Scientist: What surface does this minibinder cover on its target, a PH domain-containing protein from Planotetraspora?

Colleague: It is mostly loops, with a few residues from strands and helices. Methionine, phenylalanine and leucine side chains lie among threonines and positively charged arginines and lysines. All the structures here are computed, and each verdict on binding comes from a predicted score for the interface, with nothing measured.

Scientist: The target sequence, possibly one domain of the protein, is: MKQKLHDALITIATPLLNPGETPAATGRARVGKVSIARNAALAAASMLLSGGTVGVYAMNKAYYVLLTSERLLLLEPHWLTSRPTAKVLGDIPRPLLSIEDVKRSVMTSVTLSISGEDKGLLLKYPTFDREGAELLLKAFGVAPSLTN

The starting binder, 94 residues long, is: SRELLRRIERAYRLWKAVADEFVRRGGSDDLSRRSLRYLSEAADELRRLVAGIDSEEYRGNFEYAERAIRARDYKEALNALGDIIAYLYIDFVN

Structure prediction before any mutation:
């Protein structure tokens, strides 16, 4: 993530954090819901994604993605400036998240599963923030790309 | 500049008209002739703006959008053009 966006995101998010909670990865990605086939029986459990904040099918909306020591926060971009706002549209406990898939192409796509839910998250990082995807993956112990 | 803002806003309005139809149609790639014209006009405006910026991130994202348009993958096209518009606001308007 560009340093100015990183600094803006941390500044706006810091009042939202619990005591001792620390940022681990910042990014800006388009976010959608995806079905995790092995979890199909859990269809009723998707309350973490139900708030109208994440588009599953039509167009994916962009969000600021903040992984902390405790959770994944999805923060709404300002409708005009596209800069971070304090509006939390997703809040998922970090222990519930696992990396399901990574596709490093022109865009970097990361699929997260959520323990106890049939739907996961698809994060599509644009060319502007491939670094945001790699920081997230590093936080989950996934090896970086070997391209320099 | 005020002219740069006007050009970005024009691309945004064209893009948004297409995106709104795409969403109303439940993500169908069967866009109206009018929406396809608006998409082409938005892409043309963004091509000119990106050509004035010496940035691999802008060029790479725009080339991806052009490939998506040729493939009639309008979800990916609209997403990629939308990211260019967002970063134009971030980089040049704020």
């Amino acid at each position: 993530m560009k340093q100015k966006l990183h600094d803006a995101l941390i500044t706006i998010a810091t009042p939202l954090l619990n005591p001792g909670e620390t940022p681990a990865a910042t990014g800006r990605a388009r976010v959608g819901k995806v079905s995790i086939a092995r979890n199909a029986a859990l269809a009723a459990a998707s309350m973490l994604l139900s708030g109208g904040t994440v588009g599953v099918y039509a167009m994916n909306k962009a969000y600021y993605v903040l992984l902390t020591s405790e959770r994944l926060l999805l923060l709404e971009p300002h409708w005009l400036t596209s800069r971070p706002t304090a509006k939390v549209l997703g809040d998922i406990p970090r222990p519930l998240l696992s990396i399901e898939d990574v596709k490093r192409s022109v865009m970097t796509s990361v699929t997260l599963s959520i323990s106890g839910e049939d739907k996961g998250l698809l994060l599509k990082y644009p060319t502007f923030d491939r670094e945001g995807a790699e920081l997230l993956l590093k936080a989950f112990g996934v090896a970086p790309s070997l391209t320099n | 500049s005020r002219e740069l803002l006007r050009r970005i806003e024009r691309a945004y309005r064209l893009w948004k008209a297409v995106a709104d139809e795409f969403v109303r149609r439940g993500g169908s790639d069967d866009l109206s002739r009018r929406s396809l014209r608006y998409l082409s006009e938005a892409a043309d405006e963004l091509r000119r703006l990106v050509a004035g910026i010496d940035s691999e991130e802008y060029r790479g994202n725009f080339e991806y959008a052009e490939r998506a348009i040729r493939a009639r993958d309008y979800k990916e096209a609209l997403n990629a053009l939308g990211d260019i518009i967002a970063y134009l606001y971030i980089d040049f308007v704020n």

What happens with the binder edits K75P and Y89T?

Colleague: Both sit in helix 4, where K75 grazes target Y57, A58 and N60, and Y89 grazes target L80 and T81. The candidate is about level by the score, so the starting binder remains the working design. P75 rests against target A58 and T89 against target T81, while binder N94 loses its packing there. These small shifts may offset each other.

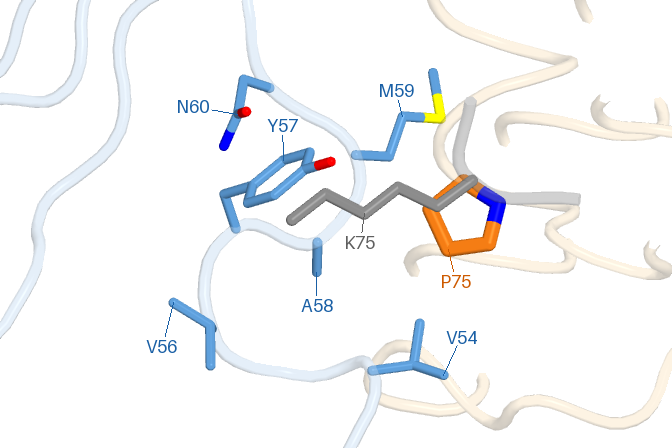
K75P is shown with the old side chain in gray, the new one in orange, and target residues including Y57, A58 and N60 in blue. Dashes in these pictures mark polar contacts in a single prediction; the text counts only contacts that most of the models share.

Scientist: What about F22M with Y89F?

Colleague: F22, in helix 1, lies against target A58 and M59, while Y89 skims target L80 and T81. Predicted affinity is essentially unchanged, and neither edit is kept. M22 holds on to M59 alone, and F89 stays as peripheral as the tyrosine. Binder D83 loses its packing with target R30, and binder I90 its backbone hydrogen bond to target R83. Methionine is probably hydrophobic enough to stand in for the ring.

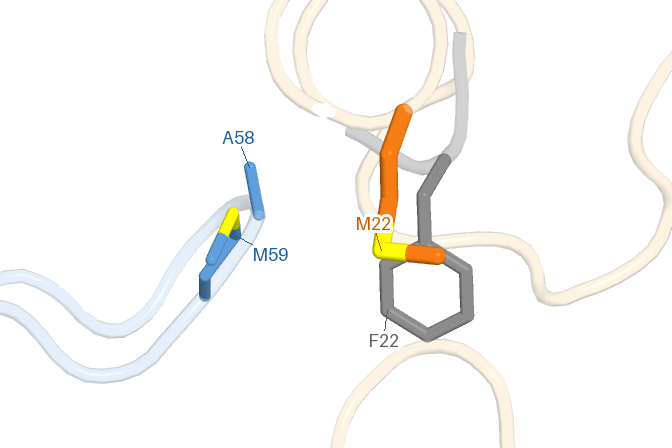
F22M is shown beside target A58 and M59.

Scientist: How does N61I fare?

Colleague: N61, in helix 3, hydrogen-bonds to target T127 and nestles against T127 and F128. This candidate is far inferior by the score and is dropped. The prediction cannot place the binder reliably, so there are no new contacts to describe. Isoleucine has no side-chain hydrogen-bonding group and branches close to the backbone, and either feature could be a poor match here.

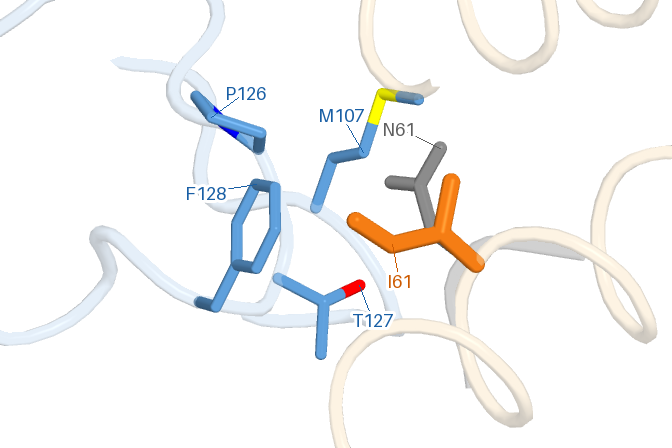
N61I is shown with target M107, P126, T127 and F128.

Scientist: And N61Q?

Colleague: It replaces the same asparagine next to target T127 and F128. The edit is expected to enhance affinity, and the candidate becomes the working design. Q61 keeps those contacts, including the hydrogen bond, then adds a second bond to the backbone of T127 and reaches target P126. Glutamine has the same amide on a chain one carbon longer, which likely lets it engage the loop more fully.

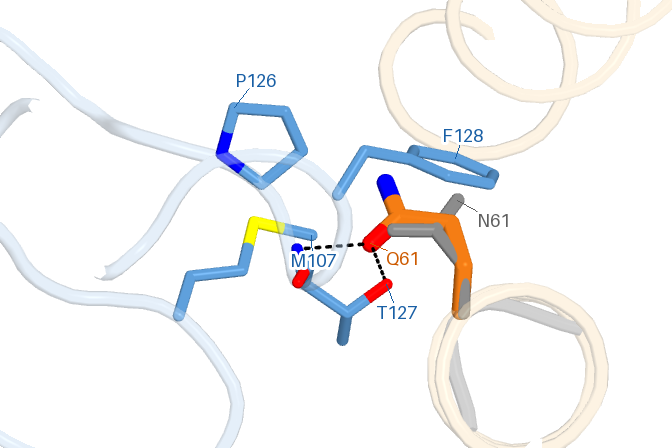
N61Q is shown with target M107, P126, T127 and F128.

Scientist: What does I90T do?

Colleague: I90, late in helix 4, presses against target L5 and S82, and its backbone hydrogen-bonds to target R83. A large reduction in affinity is expected, so isoleucine stays. T90 retains only the L5 contact, and binder Y87 trades target R28 for K2. Threonine is branched like isoleucine but smaller and more polar, so it probably fills this partly hydrophobic spot less well.

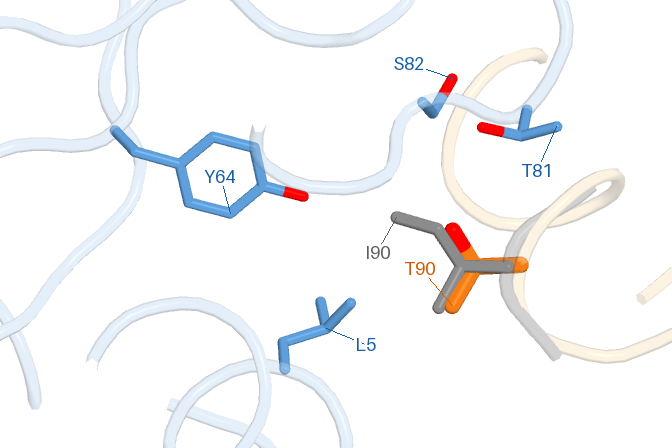
I90T is shown among target L5, Y64, T81 and S82.

Scientist: What comes of pairing D30E with F62L?

Colleague: D30 is in a binder loop and F62 in helix 3, and neither keeps up any contact with the target. By the score the candidate is superior, so both edits join N61Q in the working design. E30 and L62 make no lasting target contact either, leaving the gain unexplained by contacts. A change in the binder's own packing is possible, but neither edit can be credited separately.

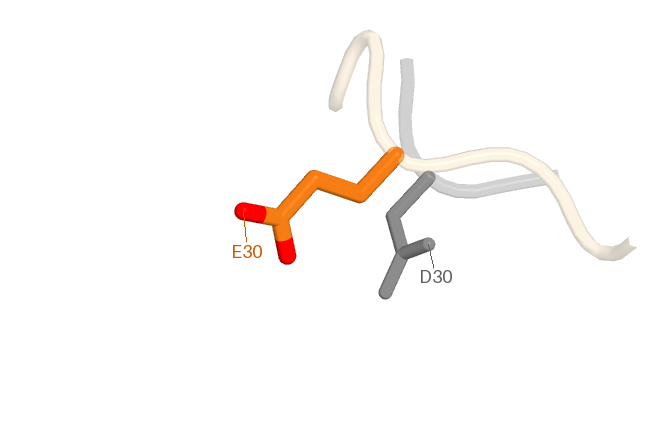
D30E is shown with no target residue near enough to be drawn.

Scientist: How about N79K?

Colleague: N79, in helix 4, lies against target R30, hydrogen-bonds to it through its own backbone, and also hydrogen-bonds to target N60. Lysine is expected to reduce affinity greatly and is not adopted. K79 keeps the R30 contacts and reaches target M59, but loses the N60 bond. Binder Y87 gains a hydrogen bond to target D129, while binder A19, D83 and I84 lose their packing with target M59, R30 and F128, respectively. A long, positive side chain beside an arginine may unsettle the wider interface.

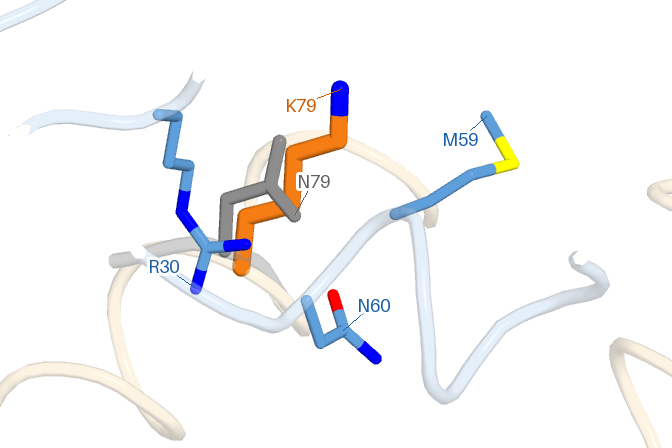
N79K is shown near target R30, M59 and N60.

Scientist: What if E76D and A80G are made together?

Colleague: Both are in helix 4, where E76 forms a salt bridge with target K124 and A80 brushes target M107. The pair is inferior by the score and is left behind. D76 still makes the salt bridge, while G80 has no persistent target contact. Glycine may loosen the helix, or the shorter acid may pair less favorably, but their effects cannot be separated.

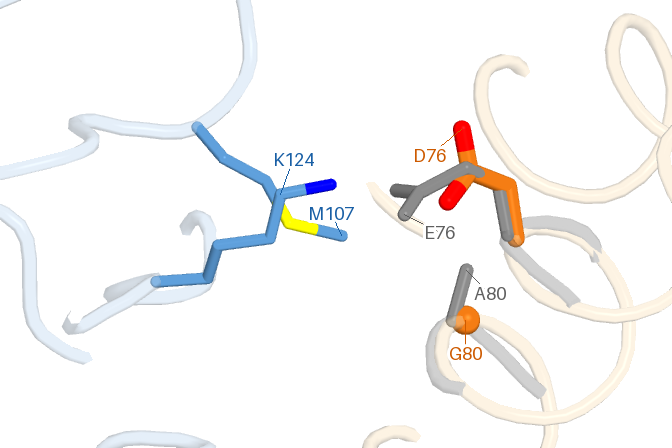
E76D and A80G are shown with target M107 and K124.

Scientist: What is the prediction for N94D?

Colleague: N94, in the loop at the binder's C-terminus, touches target T81 and R83 and hydrogen-bonds to the T81 backbone. The edit is expected to reduce affinity, so asparagine remains. D94 makes no sustained contact, despite the arginine nearby. Asparagine can donate a hydrogen bond from its side chain and aspartate cannot, which may be why this end lets go.

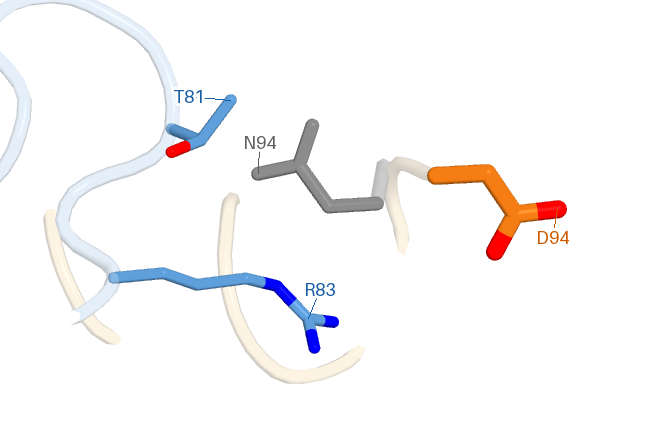
N94D is shown beside target T81 and R83.

Scientist: And Q61L combined with R67I?

Colleague: In helix 3, Q61 contacts target P126, T127 and F128 and hydrogen-bonds to T127, while R67 only just reaches target V106. The score makes this candidate far inferior, and the working design stands. L61 touches target M107, P126 and F128 but forms no hydrogen bonds, and I67 has no stable target contact. Binder I84 and Y87 lose their contacts with target F128 and R28, respectively, and binder I90 loses its bond to target R83. Removing the amide is a plausible cause, in line with N61I, though R67I may contribute.

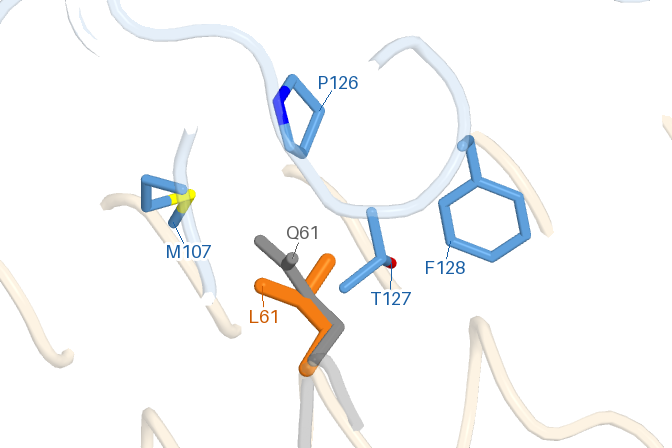
Q61L is shown with target M107, P126, T127 and F128.

Scientist: What follows from L78A?

Colleague: L78, in helix 4, leans on target M59. Little change in affinity is expected, and leucine is retained. A78 hardly reaches the methionine, which suggests that this contact contributes little, perhaps because binder helix 1 also covers M59.

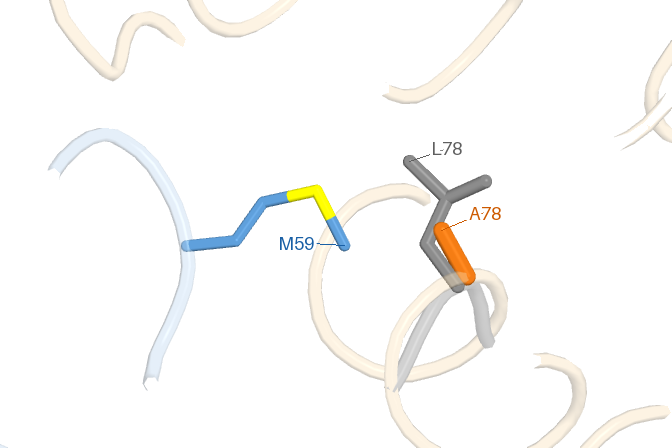
L78A is shown next to target M59.

Scientist: How does N79D compare?

Colleague: The asparagine again starts out against target R30, with hydrogen bonds to R30 and N60. This candidate is on a par with the working design by the score and is not carried forward. D79 keeps the R30 contacts and gives up the N60 bond, but adds a salt bridge to R30. That attraction may make up for the lost bond, as lysine's positive charge could not.

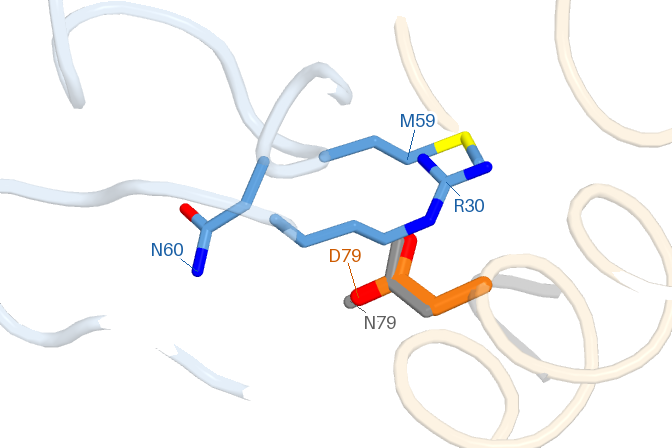
N79D is shown near target R30, M59 and N60.

Scientist: What about Q61N with Y87L?

Colleague: Q61 engages the target loop from P126 to F128, and Y87, in helix 4, lies against target R28 and F128. Together the edits are expected to reduce affinity sharply, and neither is kept. No dependable bound arrangement emerges. Returning to asparagine presumably gives up the earlier gain, but the starting binder forms an interface with N61, so losing the aromatic ring may matter too. No candidate isolates Y87L.

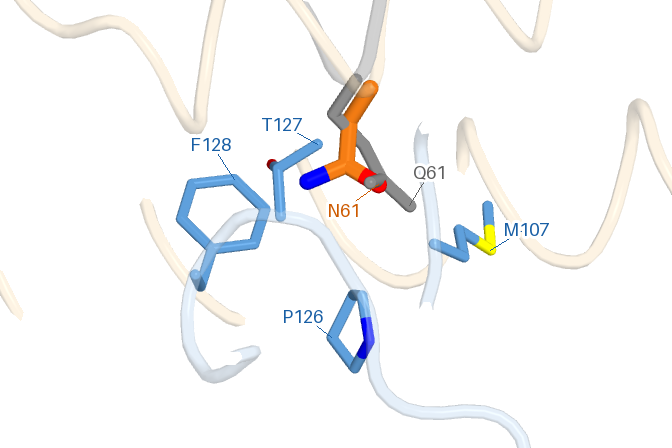
Q61N is shown laid onto the working design's pose, with target M107, P126, T127 and F128.

Scientist: What does L78K bring?

Colleague: This is again the leucine against target M59. The result is roughly a tie by the score, so the working design is unchanged. K78 only skims target N60, and binder A19 and F22 lose contact with M59. Meanwhile binder Y89 settles against target L80, and the backbone of binder I90 hydrogen-bonds to target K4. Gains may balance losses, and as with alanine, the leucine appears dispensable.

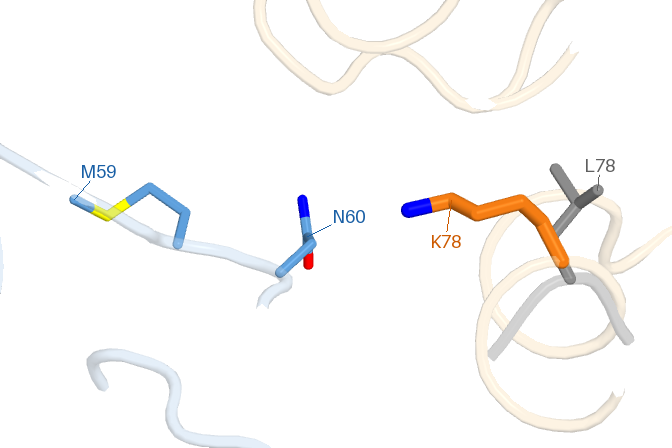
L78K is shown beside target M59 and N60.

Scientist: And L78I together with I90Y?

Colleague: L78 touches target M59, while I90 fits against target L5 and S82 with a backbone hydrogen bond to R83. The candidate is greatly inferior by the score and is set aside. I78 keeps the M59 contact. Y90 touches L5 and R83 and hydrogen-bonds to the L5 backbone, but loses S82 and the R83 bond. Since position 78 tolerates other edits, the bulky tyrosine is the likelier cause, although it is never tried alone.

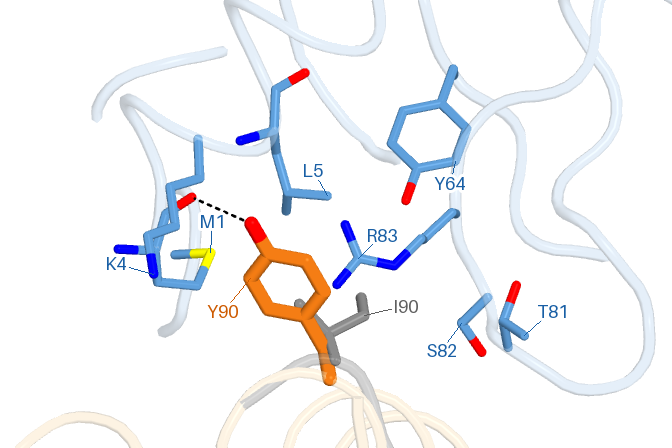
I90Y is shown among target residues including K4, L5, S82 and R83.

Scientist: Which design comes out best overall?

Colleague: The working design carrying D30E, N61Q and F62L, which is far superior to the start by the score and has a confidently predicted interface. Its sequence is: SRELLRRIERAYRLWKAVADEFVRRGGSDELSRRSLRYLSEAADELRRLVAGIDSEEYRGQLEYAERAIRARDYKEALNALGDIIAYLYIDFVN

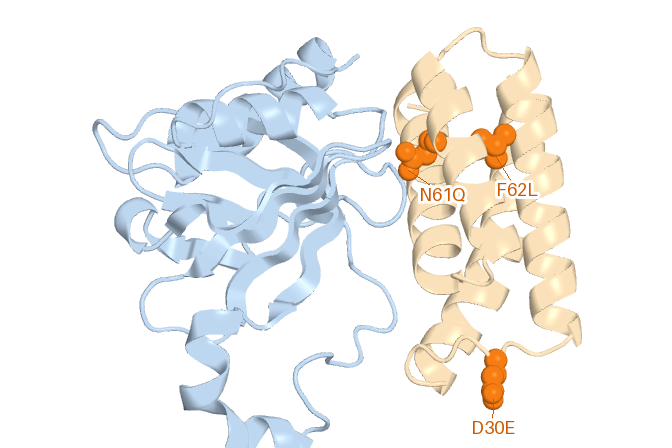
The whole final complex is shown with the target in pale blue, the binder in pale orange, and the side chains that differ from the start as orange spheres.

Scientist: So what does this target want from a binder?

Colleague: The predictions favor an interface carried by binder helices 3 and 4. At binder position 61 they prefer glutamine, whose amide reaches target T127 and its backbone. At 90 they prefer isoleucine, a medium-sized hydrophobic residue against target L5 and S82. Position 79 takes asparagine or aspartate beside target R30, and 94 does better with asparagine than aspartate beside target T81.

The best model also pairs binder E76 with target K124 and binder D83 with target R28 and R30, sets binder Y87 against target R28 and F128, and covers target M59 with hydrophobic residues from helix 1, though no single edit establishes their worth. Binder position 78 is tolerant, and 22, 75 and 89 seem so in paired edits. E30 and L62 are favored as a pair, for unclear reasons.

The predictions argue against hydrophobic replacements at binder position 61, lysine at 79, and a small polar or, probably, a bulky aromatic side chain at 90. Less certainly, they also argue against removing the ring at 87, and they disfavor shortening E76 while placing glycine at 80.